# Nanobody substitutions at a helical face of Sphingomonas RelE

A tyrosine projecting from a helix, one turn from an arginine, marked the site studied here on the addiction module toxin RelE from an unclassified Sphingomonas. The binder was a 124-residue nanobody (VHH). All structures and binding effects below were obtained by computation, and none was measured.

Target sequence: MNRARWTPAAQDDFSALDNEFSQLRPDYAYRVGRAALAAARFLTENPGAGPVLDGAVRKWRVHQTDYVLLYRITKTGVDIVRLIHATRNWRPRGR

Starting nanobody: QVQLQESGGGLVQAGESLRLSCAASGGTDSLYAMGWFRQAPGKEREFVASILLQINFKYAMDFVKGRFTISRDNSKNTLYLQMNSLKPEDTAVYYCAAELEDSDTDLRDRPDYWGQGTQVTVSS

Residues were numbered sequentially along each chain, without an antibody numbering scheme. In the starting model, the tyrosine, target Y30, was surrounded by binder L52, F57 and Y59 from CDR2 and D106 and R108 from CDR3. The arginine, target R34, formed salt bridges with binder E99 and D106. CDR2 also covered a hydrophobic patch made up of target W6, F14, G33 and L37. Each mutant was built on and compared with the current lead, initially the starting nanobody.

## The hydrophobic patch and its borders

In the presence of I55M + D106A, predicted binding to the target was diminished. In CDR2, M55 kept the isoleucine's contacts with target W6, F14 and G33 but no longer reached L37. In CDR3, A106 still touched target Y30 but could supply neither the aspartate's hydrogen bond to it nor the salt bridge with R34. The pose shifted, drawing binder Y32 toward target Y30 and G33 while binder L52 and F57 lost some packing. Removal of the carboxylate was a plausible cause, although the substitutions were not separated.

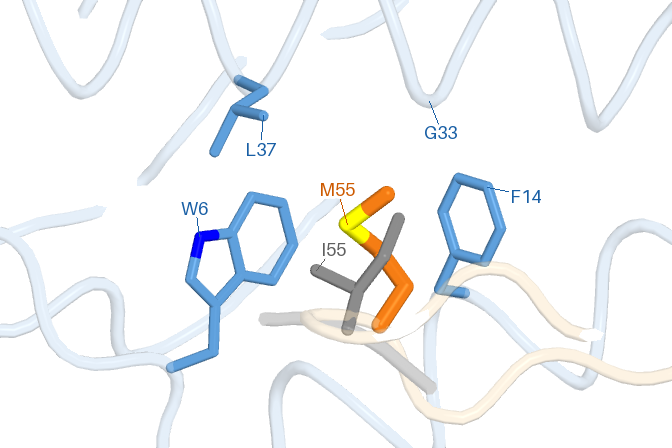
I55M beside target W6, F14, G33 and L37, with the old side chain gray, the new one orange and target residues blue, as in all close-ups. These views use one predicted model apiece and draw its polar contacts as dashes; the text follows the consensus of the predictions, so the two can differ.

Carrying Y32K, the modelled complex appeared more stable than that of the starting nanobody, and this mutant became the current lead. The CDR1 lysine rested against target L37 as the tyrosine had, presumably through its aliphatic stem, but placed a positive charge near target R34. That pairing would ordinarily be unfavorable, so the local contacts did not explain the gain. Small adjustments elsewhere may have contributed, since binder Y59 now met target D27 and binder K65 hydrogen-bonded to the backbone of target S22.

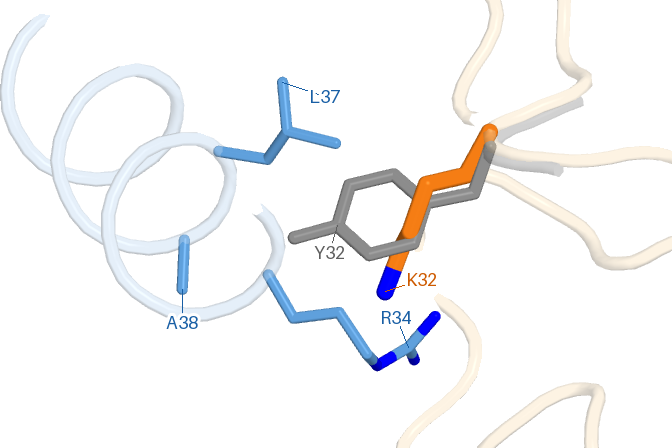
Y32K with target R34, L37 and A38.

The I55F + F57W mutant greatly reduced predicted binding relative to the current lead. Binder I55 had lain against target W6, F14 and G33, and binder F57 against F14, D18, A29 and Y30. The mutant could not be placed reliably, so its contacts were unknown. Enlarging both CDR2 side chains at once probably overfilled a closely fitted surface, though either change might have sufficed.

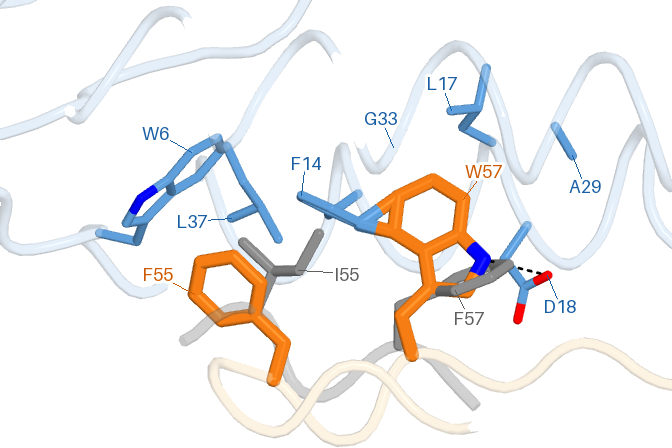
I55F + F57W with target W6, F14, D18, A29, G33 and L37.

## The periphery and the target arginines

Predicted affinity for S50K + E101L was severely compromised. Binder S50 in CDR2 had only grazed target Y30, and binder E101 in CDR3 had been at the limit of contact with target R41. No dependable binding mode emerged for the mutant. A long lysine may have lacked room beside target Y30, and the pair also made the binder more positive opposite an arginine-bearing helix, but neither explanation was tested alone.

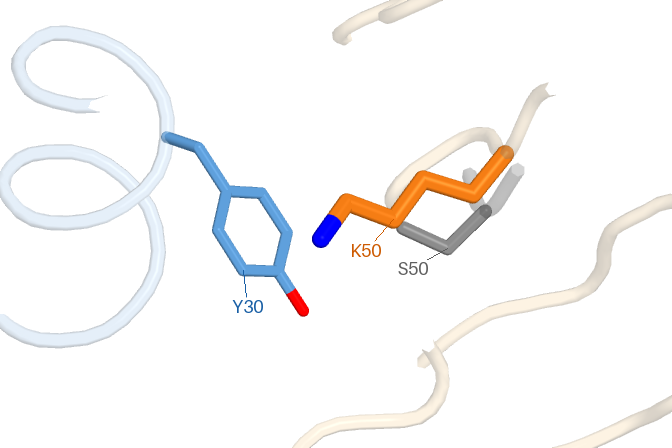
S50K next to target Y30.

With F57D + E101D present, computed binding was weakened. Binder D101 formed a salt bridge with target R41, which the glutamate had scarcely reached. At position 57, however, the aspartate retained only target F14 among the phenylalanine's partners, giving up the packing with D18, A29 and Y30 and setting its negative charge near D18. Binder Y59 also lost contact with target D27. The loss of the ring, compounded by repulsion, probably outweighed any benefit of the new ion pair.

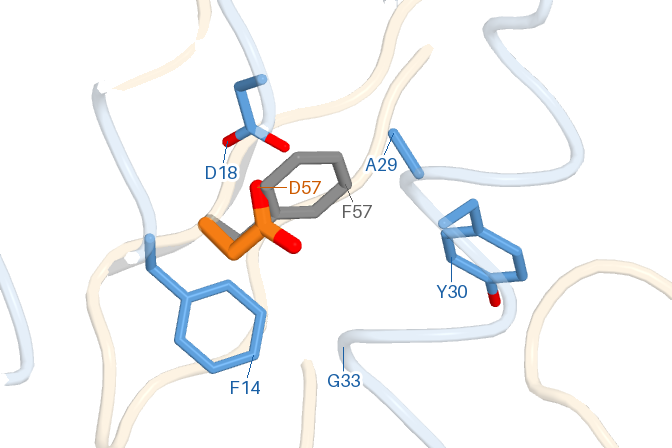
F57D among target F14, D18, A29, Y30 and G33.

The complex carrying D29E was predicted to be about as stable as that of the current lead, and the substitution was not kept. The CDR1 aspartate had made only marginal contact with target R3, and the glutamate mutant formed a backbone hydrogen bond to that residue. Such a bond at the rim, where water competes readily, may have been worth little.

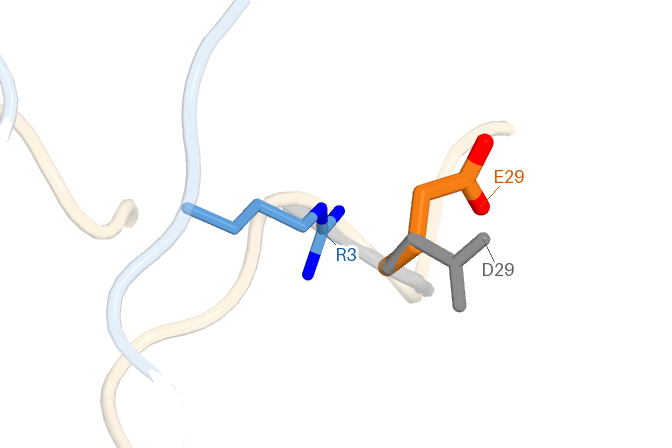
D29E near target R3.

The K32D + D102N mutant did essentially nothing to predicted binding, and the current lead was retained. Binder D32 stayed against target L37 and exchanged the lysine's like-charge approach to R34 for a salt bridge with R41. In CDR3, N102 touched and hydrogen-bonded to target R41, which D102 had only brushed. Binder S50 gained a hydrogen bond to target Y30, and binder E101 moved against R41. Meanwhile, hydrogen bonds from binder Y59 to target D27 and from binder D106 to target Y30 disappeared, so gains and losses may have cancelled.

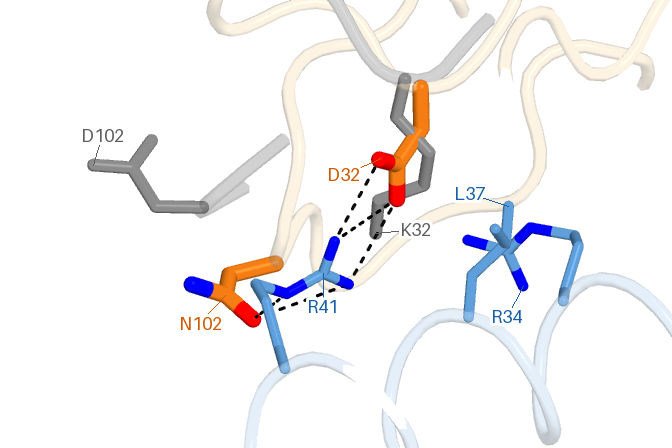
K32D + D102N with target R34, L37 and R41.

Predicted affinity for D29W + L107D was improved, and both substitutions joined Y32K in the current lead. Binder W29 made no persistent target contact, whereas the aspartate had skirted R3. In CDR3, L107 had lightly touched target Y30 and R34, and D107 remained only at the fringe of R34. Hydrogen bonds from binder K65, T105 and D106 to target S22, R34 and Y30, respectively, were lost. The contacts therefore did not account for the improvement. An effect on loop conformation or solvation was conceivable, but neither substitution could be credited alone.

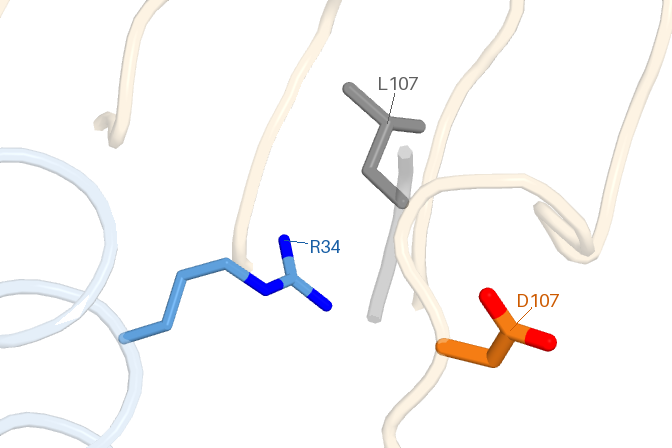
L107D near target R34, with the old binder superimposed on the new pose.

## The CDR2 and CDR3 contacts around target Y30 and R34

In the presence of Y59F, modelled binding appeared unaffected, and the tyrosine was kept. The CDR2 phenylalanine lay against target D27 and Y30 just as the tyrosine had. The hydroxyl group thus seemed dispensable as long as the ring remained.

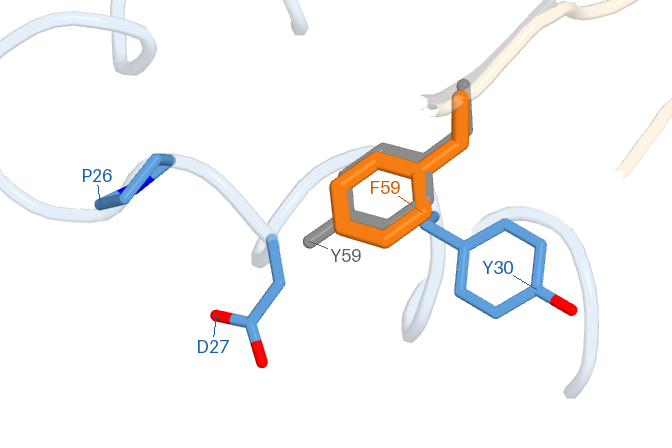
Y59F with target P26, D27 and Y30.

Carrying D107N, the computed complex was about as stable as that of the current lead, which stayed unchanged. Aspartate and asparagine both sat at the edge of contact with target R34. Because the amide preserves size and polarity while removing the charge, attraction to the arginine was unlikely to be important at this position.

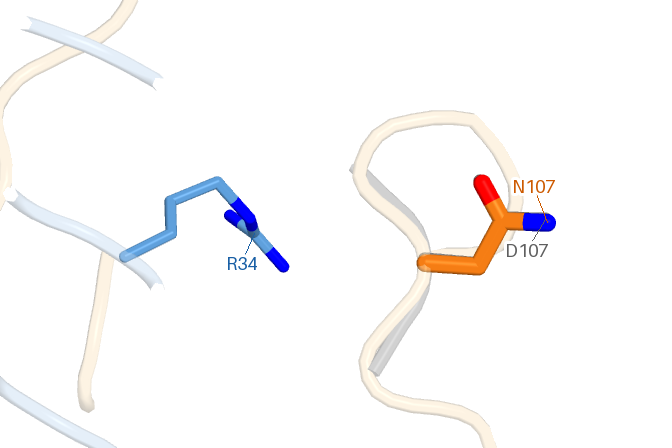
D107N near target R34.

The E99R mutant sharply reduced predicted binding. The CDR3 glutamate had formed a salt bridge with target R34, and the arginine instead confronted it with a second positive charge. Binder K32 moved away from target R34 and L37, while binder Y59 picked up target P26. As a single substitution, E99R suggested that this site needed an acidic partner for target R34, although the arginine's bulk may have added to the repulsion.

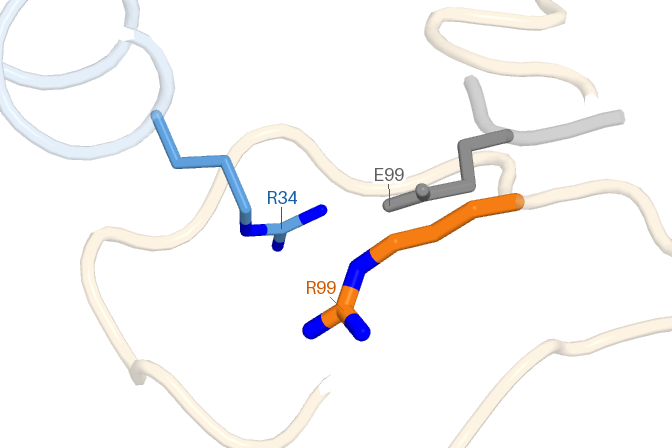
E99R facing target R34.

Predicted affinity for D107L + P111A was compromised. The restored leucine again grazed target Y30 as well as R34, and CDR3 position 111 had no lasting target contact as either proline or alanine. Hydrogen bonds from binder T105 to target R34 and from binder D106 to target Y30 returned, and binder I55 regained target G33. Binder L52 lost target Y30, however, and binder Y59 lost D27. The result was consistent with a preference for a small polar residue at position 107, but removing the proline could equally have loosened the loop.

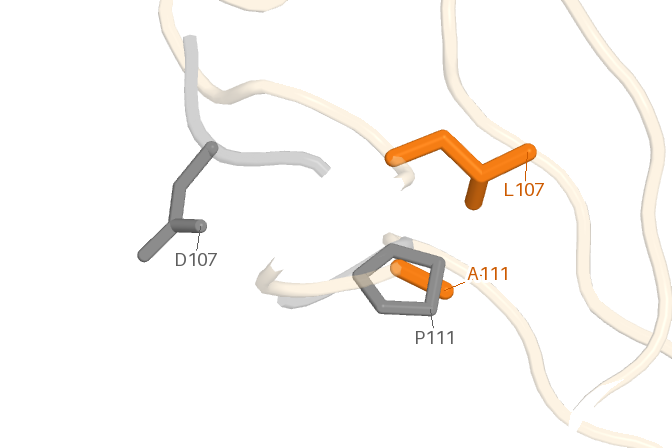
D107L + P111A, with the old binder superimposed on the new pose and no target residue close enough to be drawn.

## The target surface from D27 to L37

With L52F present, predicted binding was greatly diminished. The CDR2 phenylalanine touched the same target residues as the leucine, namely Y30, G33, R34 and L37, so the identity of the partners did not explain the loss. Glycine leaves a shallow hollow on a helix, and the hollow at target G33 may have suited leucine better than a larger, rigid ring.

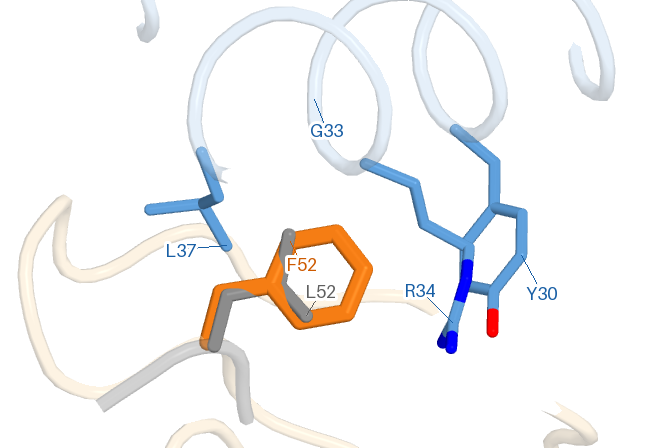
L52F against target Y30, G33, R34 and L37.

The complex carrying K32I was computed to be less stable than that of the current lead. The isoleucine maintained contact with target L37 and removed the positive charge near R34. Binder I55 gained contact with target L37, but binder Q54 lost its hydrogen bond to target W6. Relieving the apparent repulsion therefore brought no net benefit. Given that lysine had also outperformed tyrosine, and that aspartate was tolerated alongside D102N, this position may have preferred a strongly polar end group to additional hydrophobic bulk.

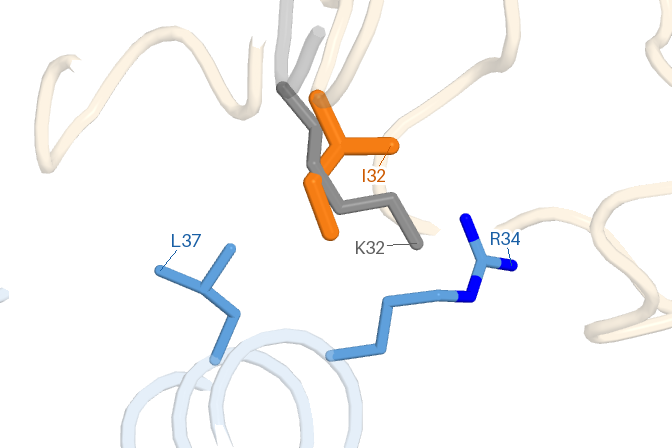
K32I with target R34 and L37.

The L52V + R108Y mutant markedly reduced predicted binding. In the current lead, binder L52 spanned the target helix from Y30 to L37, and binder R108 in CDR3 leaned on Y30. The mutant yielded no trustworthy arrangement on the target. Valine may have been too short to fill the leucine's space, while tyrosine changed both shape and charge on another side of target Y30. Their contributions could not be distinguished.

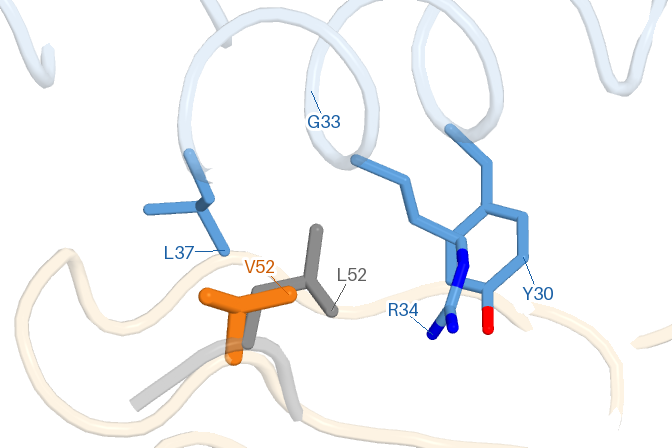
L52V with target Y30, G33, R34 and L37, the mutant superimposed on the earlier design's pose.

Predicted affinity for L52Y was severely compromised. The leucine's contacts with target Y30, G33, R34 and L37 gave way to a model too uncertain to interpret. Together with L52F, this suggested that an aromatic ring fitted poorly here, and tyrosine would also have had to accommodate a hydroxyl group in a largely nonpolar setting.

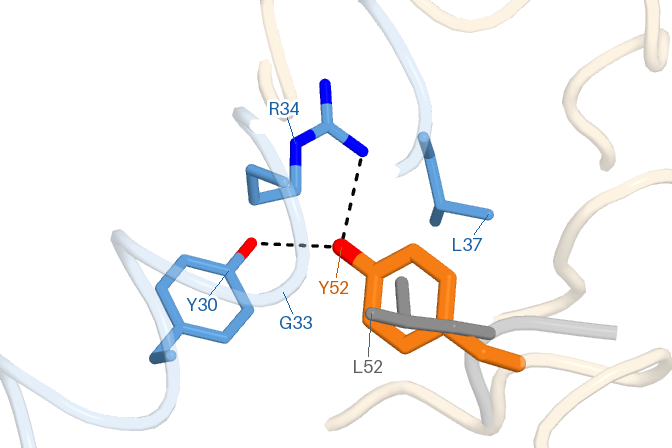
L52Y with target Y30, G33, R34 and L37.

In the presence of Y59S, modelled binding fell steeply. The tyrosine had covered target D27 and Y30, whereas serine scarcely reached Y30, and the hydrogen bond from binder Q54 to target W6 was also lost. Keeping a hydroxyl without the ring was thus insufficient, which, alongside Y59F, pointed to the ring as the useful part of the side chain.

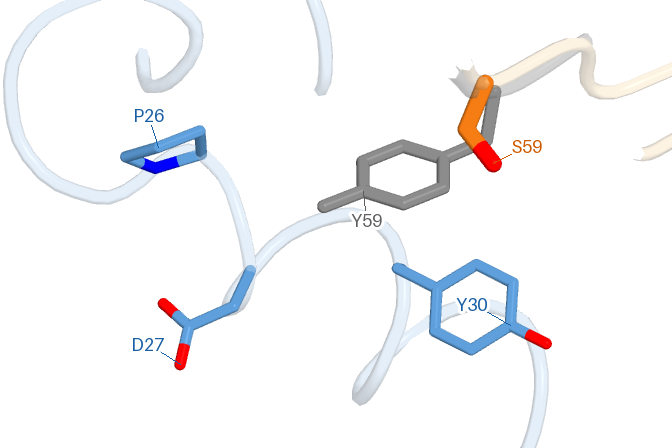
Y59S with target P26, D27 and Y30.

Carrying Y59L + D107Q, the predicted complex was far less stable than that of the current lead. Binder L59 kept contact with target Y30 but not D27, and Q107 remained peripheral, brushing Y30 as well as R34. Binder T105 and D106 gained contacts with target R34, and binder R108 formed a salt bridge with D27, but the bond from binder Q54 to target W6 was again absent. The earlier single substitutions made loss of the ring at position 59 the likelier cause, although glutamine at 107 was never examined alone.

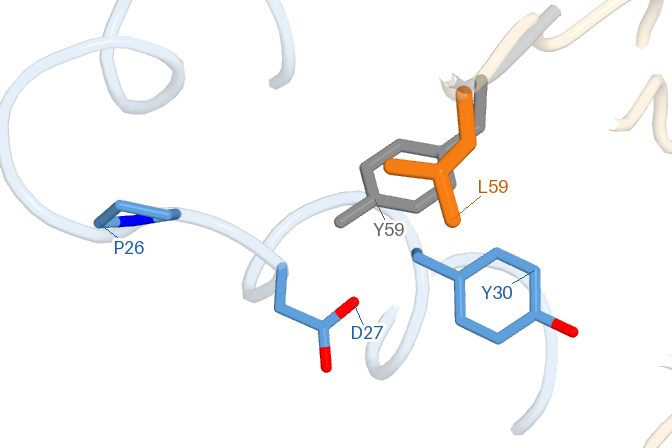
Y59L with target P26, D27 and Y30.

## The complete interface

The best design overall carried D29W + Y32K + L107D. Its interface was modelled with confidence, and its predicted binding was far better than that of the starting nanobody.

Final nanobody: QVQLQESGGGLVQAGESLRLSCAASGGTWSLKAMGWFRQAPGKEREFVASILLQINFKYAMDFVKGRFTISRDNSKNTLYLQMNSLKPEDTAVYYCAAELEDSDTDDRDRPDYWGQGTQVTVSS

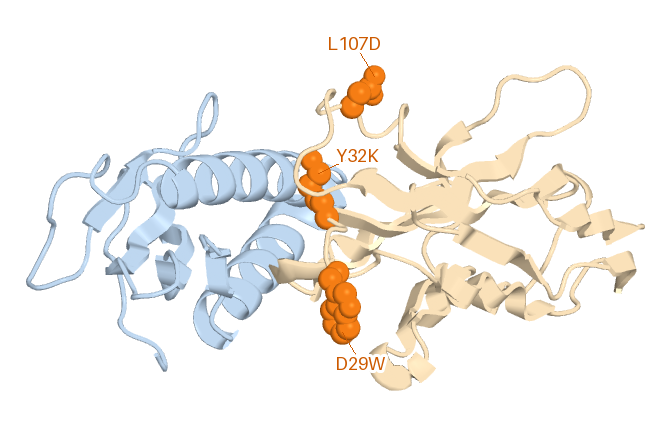
The whole final complex, with the target pale blue, the binder pale orange and the side chains that differ from the start as orange spheres.

The predictions favored a closely fitted CDR2 core. This comprised leucine at binder position 52 over target G33 and its helical neighbors, and tyrosine or phenylalanine at 59 against target D27 and Y30. Mutants that altered binder I55 or F57, which covered target W6, F14 and the adjacent helix, all fared worse, though each held a second substitution. Binder Q54 hydrogen-bonded to target W6, and binder R108 flanked Y30.

For target R34, the predictions favored acidic partners at binder positions 99 and 106, with the clearer evidence at 99. At the margins, they favored lysine over tyrosine or isoleucine at 32 and accepted aspartate or asparagine at 107, while the separate value of W29 remained unresolved. New polar contacts with target R3 or R41 came with no net predicted gain. The changes to avoid were an aromatic residue at binder position 52, loss of the ring at 59, a positive charge at 99 and, less certainly, an acid at 57, joint enlargement of 55 and 57, or lysine at 50.